The target was a 4Fe-4S ferredoxin from Methanobacteriales, or possibly one domain of that protein. Its binding site spanned several helices, a short strand and the adjoining loops, and combined a hydrophobic patch with a polar, partly acidic border.

Target sequence: MEFENLARKTIETECEDYYFGIADLSNVEKSETQKYGSLLDAYPNAISIGLTIFPRISHVSHQSEYEKIYNDTKNVADGKIDIITARLSEMLQKNGYAAFSVPKIETNEKLFLYLHKLAARMAGLGRIEKNCTVKTLDGGRYVNWGTVLTNAPL

Starting minibinder, 91 residues: EDEEEEELEELLEELEELEEEEEDDEEDDEDTIFKRKFIRYFRRYALKYKKILRYLEQEEDEGDDDDKKEEKKVAKIALRDMLRVLKKLRQ

In silico complex, binder last:
């Protein structure tokens, strides 16, 4: 009943500058969702979160140092997302709903990578660009996306 | 706790049994093929996560780091939830 407020408080423990939205994935074209089998039939609703965690690169003079800082920052963001989405999933399951934190680690097929992007787009938080990145609608910011799938009525 | 660990172990046993039933039939329609393909993909992914969790548990004796304890807890929750998803999708 007050899930959105609890969800926002959960996110705020890890990041002050964030995006949050809710998506109904049952309205997505079959051609975009069929690769997920019946997953989105069983879990038609999504919570999409975006964390604005950016590398500080103004002091970097070498390409290899830049790549390390970028990767380290991404790892921190992924870890925070995992904490947040696990907690949100637990909240939903404690209330009797099915829920699932969409994984951040990918394989060659990149199914979950695209699912995070799809959820963010359907939640109205961003647009999927030609190079398959997602830019926020409010300024094209770099954002680390996370997703919880659920059958809960959101 | 102990009940949560028992559920995880039961779900892992069920996961290992799925491998024997993953063959496509020539008469299957496209929807059934996609469903089976996703289950195979997801099972493989969950087994990868299981290996990561086992690695983290072996490293526990070398560190007393609260951040690593939280990472292990989150990984266990993620694995449990993946296995619950697999069980649901098989129904």

Every structure and binding outcome described here came from computation, not from experiment.

The binder met the target mainly through its second and third helices. On helix 2, Phe38, Tyr41, Phe42 and Tyr45 gathered around target Phe112. Helix 3 lay along the target helix running from Asp82 to Gln93 and continued across target Phe100 and Tyr43. Each design was made from the current lead and compared with it, beginning with the starting binder.

## Design 1: Position 38

Changing phenylalanine 38 to leucine weakened predicted binding. The ring had rested against target Tyr36, Leu39, Leu111 and Phe112, whereas leucine reached only Tyr36 and Leu111. Although still hydrophobic, the smaller side chain probably filled this patch less completely.

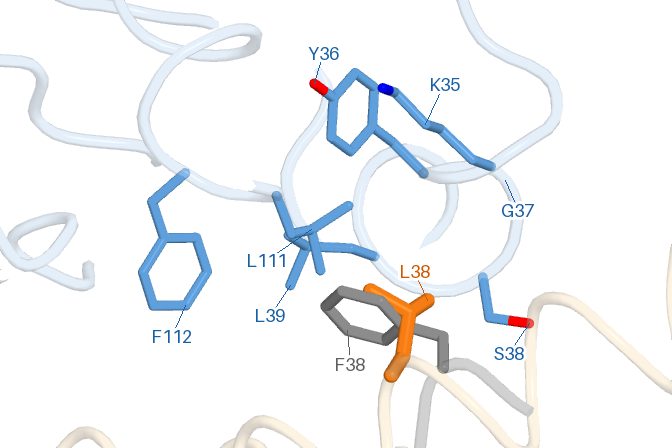
Phenylalanine 38 to leucine, with the old side chain gray, the new one orange, and target residues including Tyr36, Leu39, Leu111 and Phe112 blue. The close-ups each come from a single predicted structure, whose polar contacts are dashed; only those that persist from model to model count as bonds in the text.

## Design 2: Position 81

Predicted affinity fell sharply on changing aspartate 81 to threonine. From helix 3, the aspartate had hydrogen-bonded to target Ser89 and Gln93, and the variant had no reliable bound arrangement. Those bonds apparently outweighed any repulsion from nearby target Glu90.

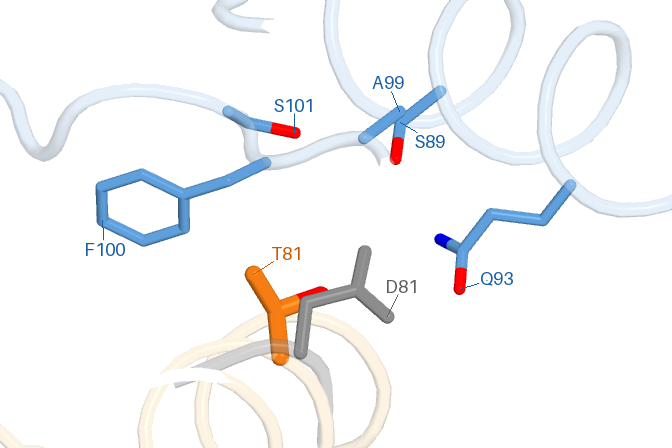
Aspartate 81 to threonine, overlaid on the earlier pose near target Ser89, Gln93 and Ser101.

## Design 3: Positions 38 and 45

This design combined phenylalanine 38 to leucine with tyrosine 45 to tryptophan, and predicted binding was much weaker. Leucine only grazed target Leu111. Tryptophan lay against target Ile105 and Glu106, giving up the tyrosine's contacts with Pro103, Thr107 and Phe112 and its hydrogen bond to the Ile105 backbone. Since leucine alone had cost less, tryptophan probably added to the loss.

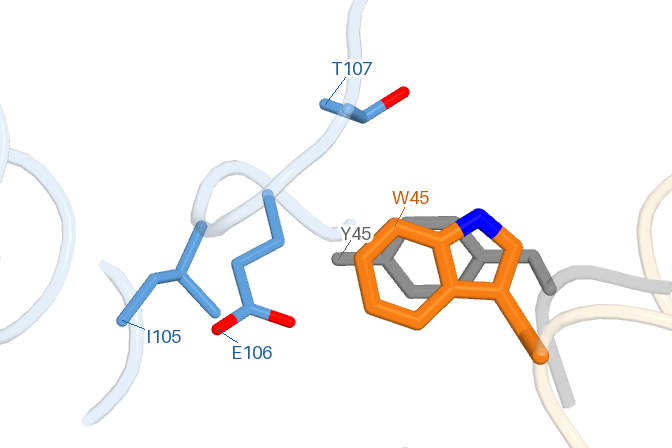
Tyrosine 45 to tryptophan beside target Ile105, Glu106 and Thr107, with the old binder overlaid on the new pose.

## Design 4: Positions 45 and 77

Changing tyrosine 45 to lysine and isoleucine 77 to glutamine greatly lowered predicted affinity. The binder could no longer be placed with confidence. Flexible polar chains had replaced both the ring beside target Pro103 and Phe112 and the branched hydrocarbon against target Glu90, so either substitution could have contributed.

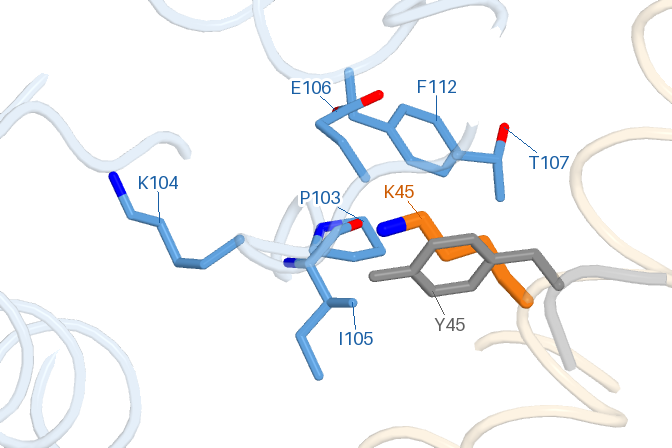
Tyrosine 45 to lysine, superimposed on the earlier pose near target Pro103, Ile105, Thr107 and Phe112.

## Design 5: Position 77

The single substitution of isoleucine 77 to asparagine made predicted binding far weaker and left the complex uncertain. Isoleucine had leaned on target Glu90. Even glutamate offers nonpolar carbons below its charged tip, and a short polar amide may have covered them poorly.

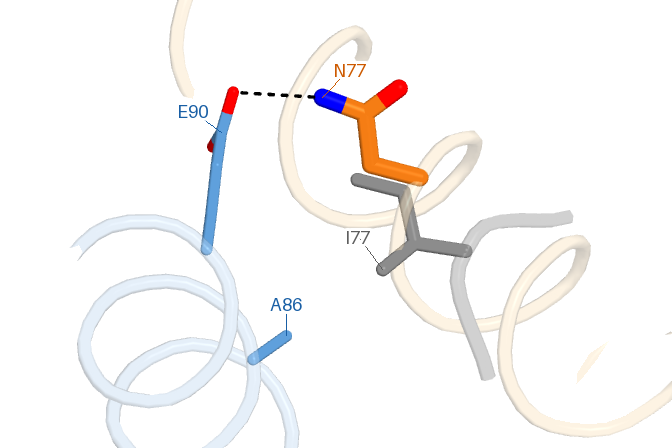
Isoleucine 77 to asparagine, with target Ala86 and Glu90.

## Design 6: Position 88

Predicted affinity fell with the substitution of lysine 88 to tryptophan. Near the end of helix 3, lysine had contacted target Ala42 and Tyr43. Tryptophan met Ser38 and Ala42 instead, while binder Leu89 lost target Leu39. The bulky ring seemed to disturb local packing more than contacts gained elsewhere could repay.

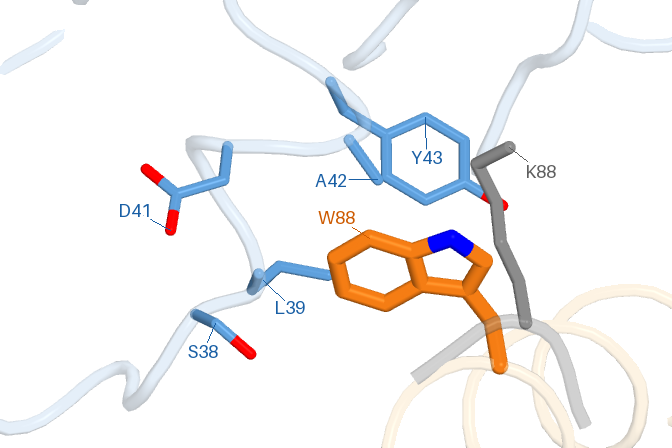
Lysine 88 to tryptophan, near target Ser38, Leu39, Ala42 and Tyr43.

## Design 7: Position 34

Changing phenylalanine 34 to alanine left predicted binding about the same. Alanine still touched target Gln34, which also gained a hydrogen bond from binder Asp31. The ring therefore appeared dispensable at this edge of the site, but without an improvement the substitution was not kept.

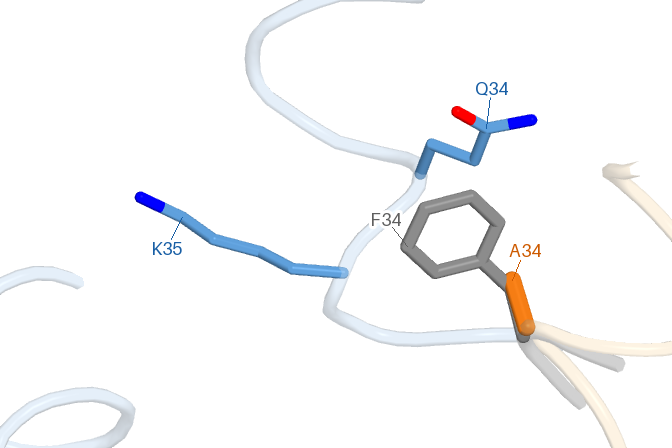
Phenylalanine 34 to alanine, beside target Gln34 and Lys35.

## Design 8: Positions 34 and 45

Together, phenylalanine 34 to tyrosine and tyrosine 45 to arginine caused a steep fall in predicted affinity. No dependable complex emerged. Position 34 had tolerated alanine, which cast suspicion on losing the Tyr45 ring from the target surface around Pro103 and Phe112, although neither substitution was tested alone.

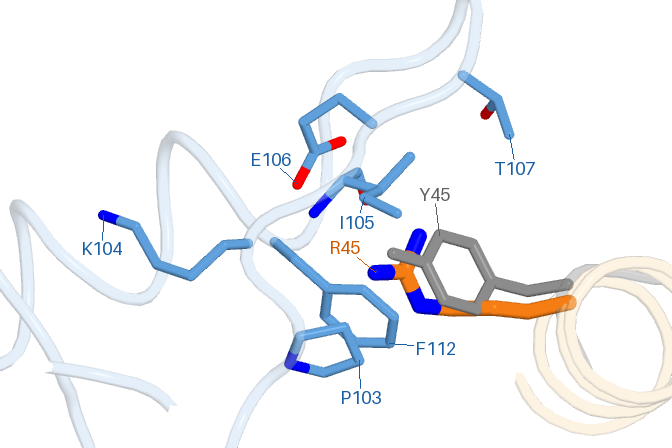
Tyrosine 45 to arginine, overlaid on the earlier pose near target Pro103, Ile105, Glu106 and Phe112.

## Design 9: Positions 30 and 38

Predicted binding was far weaker after changing glutamate 30 to lysine and phenylalanine 38 to tyrosine. Glutamate had only brushed target Gln34, while phenylalanine had occupied the hydrophobic patch. Burying a hydroxyl there may have been costly, but with two substitutions and no trustworthy structure, the charge reversal could not be excluded.

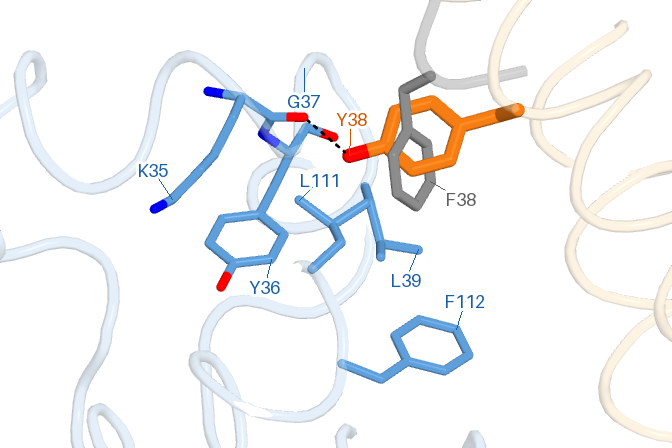
Phenylalanine 38 to tyrosine, among target Tyr36, Leu39, Leu111 and Phe112.

## Design 10: Position 81

Changing aspartate 81 to alanine sharply reduced predicted affinity, and the binder's placement became uncertain. A methyl group could not supply the hydrogen bonds to target Ser89 and Gln93. Taken with the threonine result, this suggested a need for the carboxylate's particular reach and geometry.

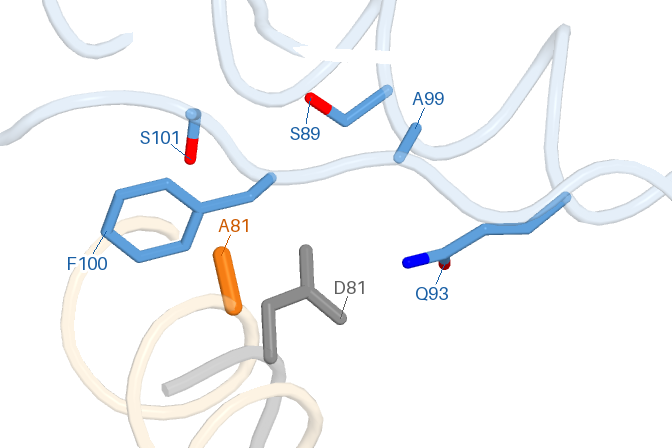
Aspartate 81 to alanine, with target Ser89, Gln93 and Ser101.

## Design 11: Position 85

A large drop in predicted affinity followed the substitution of valine 85 to tryptophan. Valine had nestled against target Tyr43 and Phe100, and the variant yielded no convincing complex. The much larger indole probably lacked room between helix 3 and these rings.

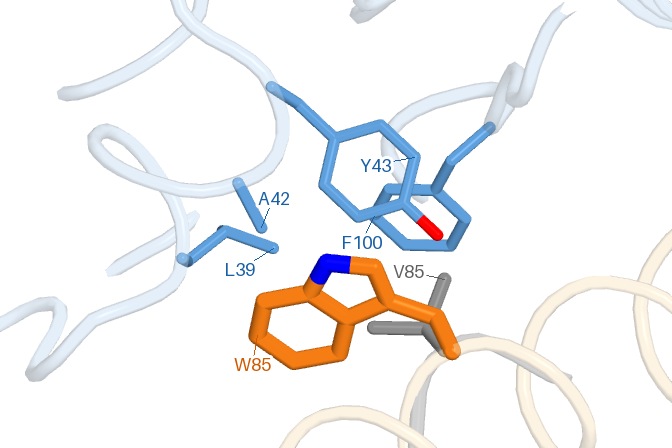
Valine 85 to tryptophan, superimposed on the earlier pose beside target Leu39, Ala42, Tyr43 and Phe100.

## Design 12: Position 38

With the substitution of phenylalanine 38 to threonine, predicted binding became much weaker. No reliable arrangement replaced the ring's contacts with target Tyr36, Leu39, Leu111 and Phe112. Threonine, small and partly polar, presumably covered that surface even less well than leucine.

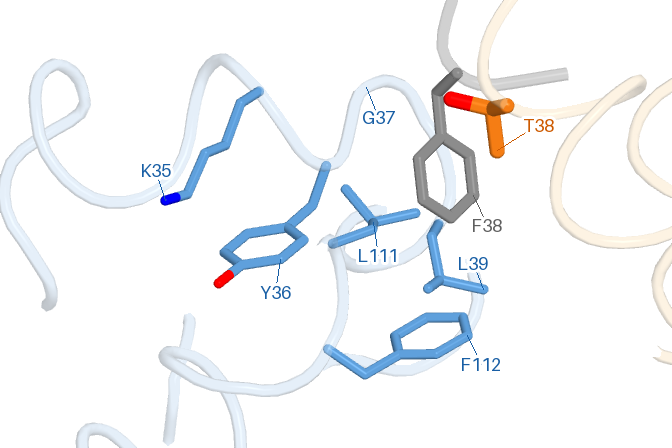
Phenylalanine 38 to threonine, near target Tyr36, Leu39, Leu111 and Phe112.

## Design 13: Positions 35 and 49

Changing lysine 35 to leucine and tyrosine 49 to proline left predicted affinity essentially unchanged. Lysine had contacted target Gly37 and Ser38, and tyrosine had skimmed target Ile105, but neither replacement held a consistent contact. The binder shifted, and its Asp31 formed hydrogen bonds to target Ser38, perhaps offsetting the losses. The contacts did not explain why proline, which usually disrupts helices, was tolerated. Neither substitution was retained.

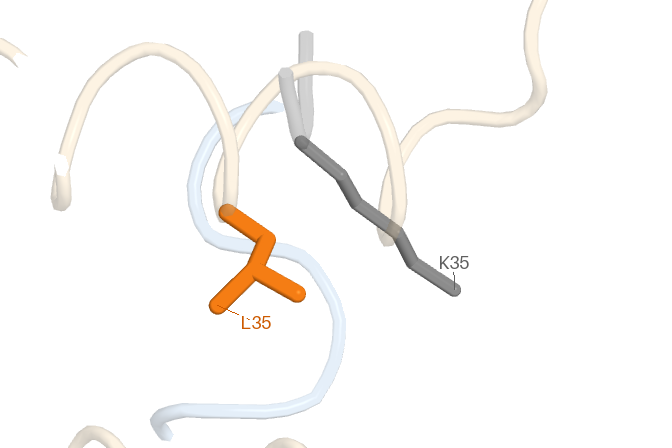
Lysine 35 to leucine, with the old binder overlaid on the new pose.

## Design 14: Position 74

Predicted affinity dropped steeply on changing valine 74 to glycine. Valine had sat against target Asp82, Ile83 and Ala86, and without it the bound position was poorly defined. Glycine removed that packing surface and may also have loosened helix 3.

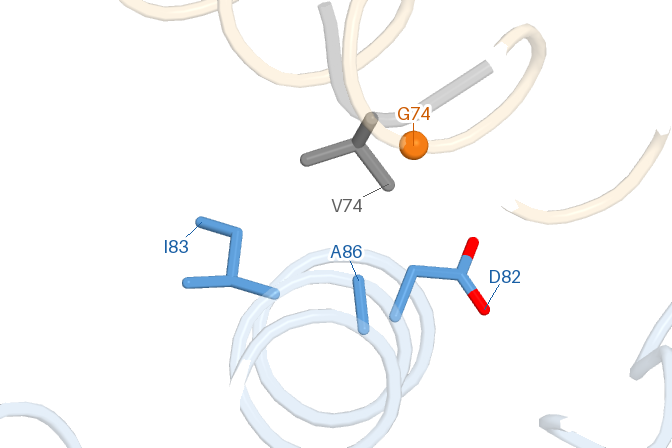
Valine 74 to glycine, overlaid on the earlier pose beside target Asp82, Ile83 and Ala86.

## Design 15: Position 38

The substitution of phenylalanine 38 to aspartate gave far weaker predicted binding and no credible complex. Beyond losing the ring's packing, placing a carboxylate against target Leu39, Leu111 and Phe112 would probably have stripped water from a charge without offering it a partner.

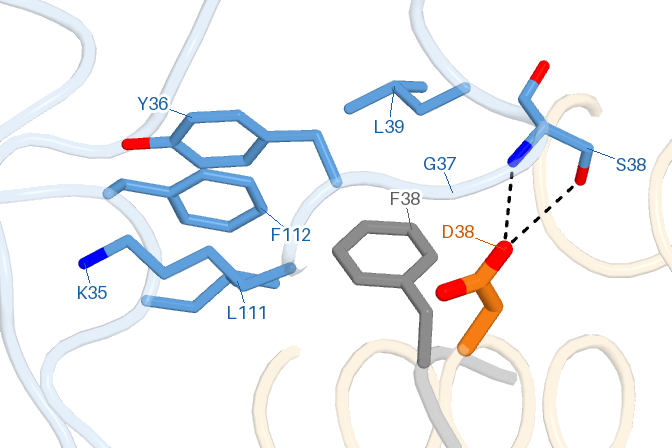
Phenylalanine 38 to aspartate, among target Tyr36, Leu39, Leu111 and Phe112.

## Design 16: Position 52

Changing isoleucine 52 to arginine strengthened predicted binding. On helix 2, isoleucine had scarcely reached target Ile105, whereas the longer, positively charged arginine formed a salt bridge with target Glu106. Binder Tyr45 also gained a hydrogen bond to target Thr107, and binder Tyr49 took over its contact with target Pro103. Engaging the acidic loop from an underused position plausibly explained the gain. This design became the current lead.

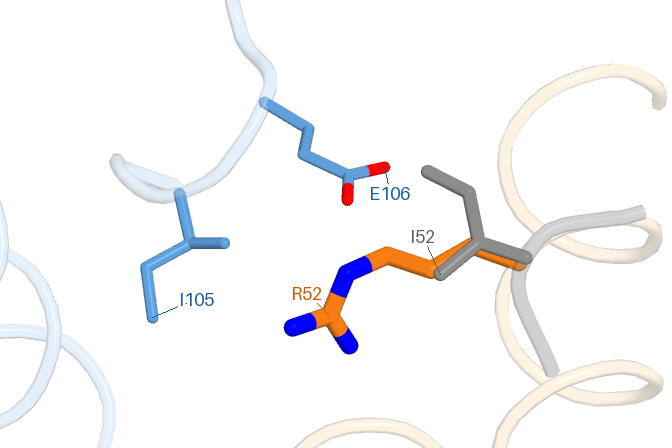
Isoleucine 52 to arginine, beside target Ile105 and Glu106.

## Design 17: Positions 52 and 78

With arginine 52 to histidine and alanine 78 to lysine, predicted affinity rose above that of the current lead. Histidine stayed against target Glu106 but lost the salt bridge. On helix 3, alanine had made only glancing contact with target Ser101 and Pro103. Lysine packed against both, formed a salt bridge with target Asp82, and hydrogen-bonded to target Thr85 and Ser101 and to the backbone of Asp82 and Ser101.

An ammonium group on a long carbon chain suited this oxygen-rich spot and was the likelier source of the gain, although no design separated the two substitutions. Both were kept.

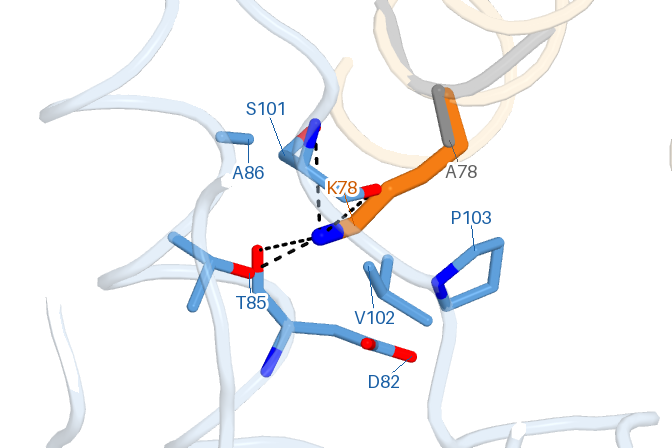
Alanine 78 to lysine, with target Asp82, Thr85, Ser101 and Pro103.

## The resulting binder

Design 17 was the best overall, differing from the start by isoleucine 52 to histidine and alanine 78 to lysine. Its interface was modelled with confidence, and its predicted binding was stronger than that of the starting binder.

Final sequence: EDEEEEELEELLEELEELEEEEEDDEEDDEDTIFKRKFIRYFRRYALKYKKHLRYLEQEEDEGDDDDKKEEKKVAKIKLRDMLRVLKKLRQ

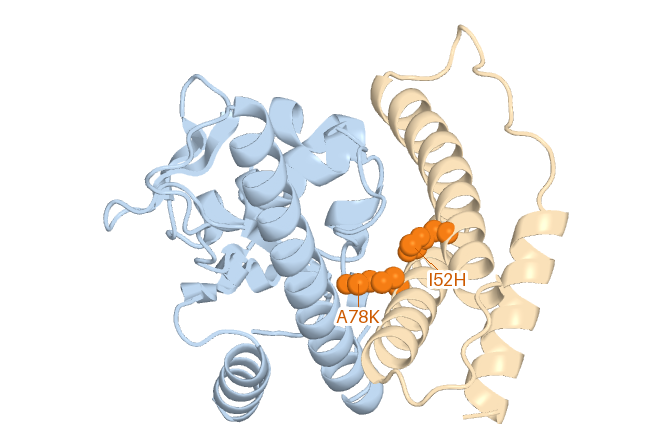
The whole final complex, with the target pale blue, the binder pale orange, and the substituted His52 and Lys78 side chains as orange spheres.

The predictions favored a binder that preserved its aromatic center and added polar contacts around it. On helix 2, this meant phenylalanine at 38 against target Tyr36, Leu39, Leu111 and Phe112, and probably tyrosine at 45, although that position was only ever changed alongside another. Binder Tyr41 and Phe42 completed the cluster but were not tested. On helix 3, the preferred side chains were compact and hydrophobic at 74, 77 and 85, with aspartate at 81 to hydrogen-bond to target Ser89 and Gln93.

The predicted gains came in designs that reached the target's acidic residues, with arginine or histidine at 52 beside target Glu106 and lysine at 78 among target Asp82, Thr85 and Ser101. Binder positions 34, 35 and 49 accepted the substitutions tried without benefit. The predictions argued against smaller or polar residues at 38, glycine at 74, polar amides at 77, loss of the carboxylate at 81, and the bulk of tryptophan at 85 or 88.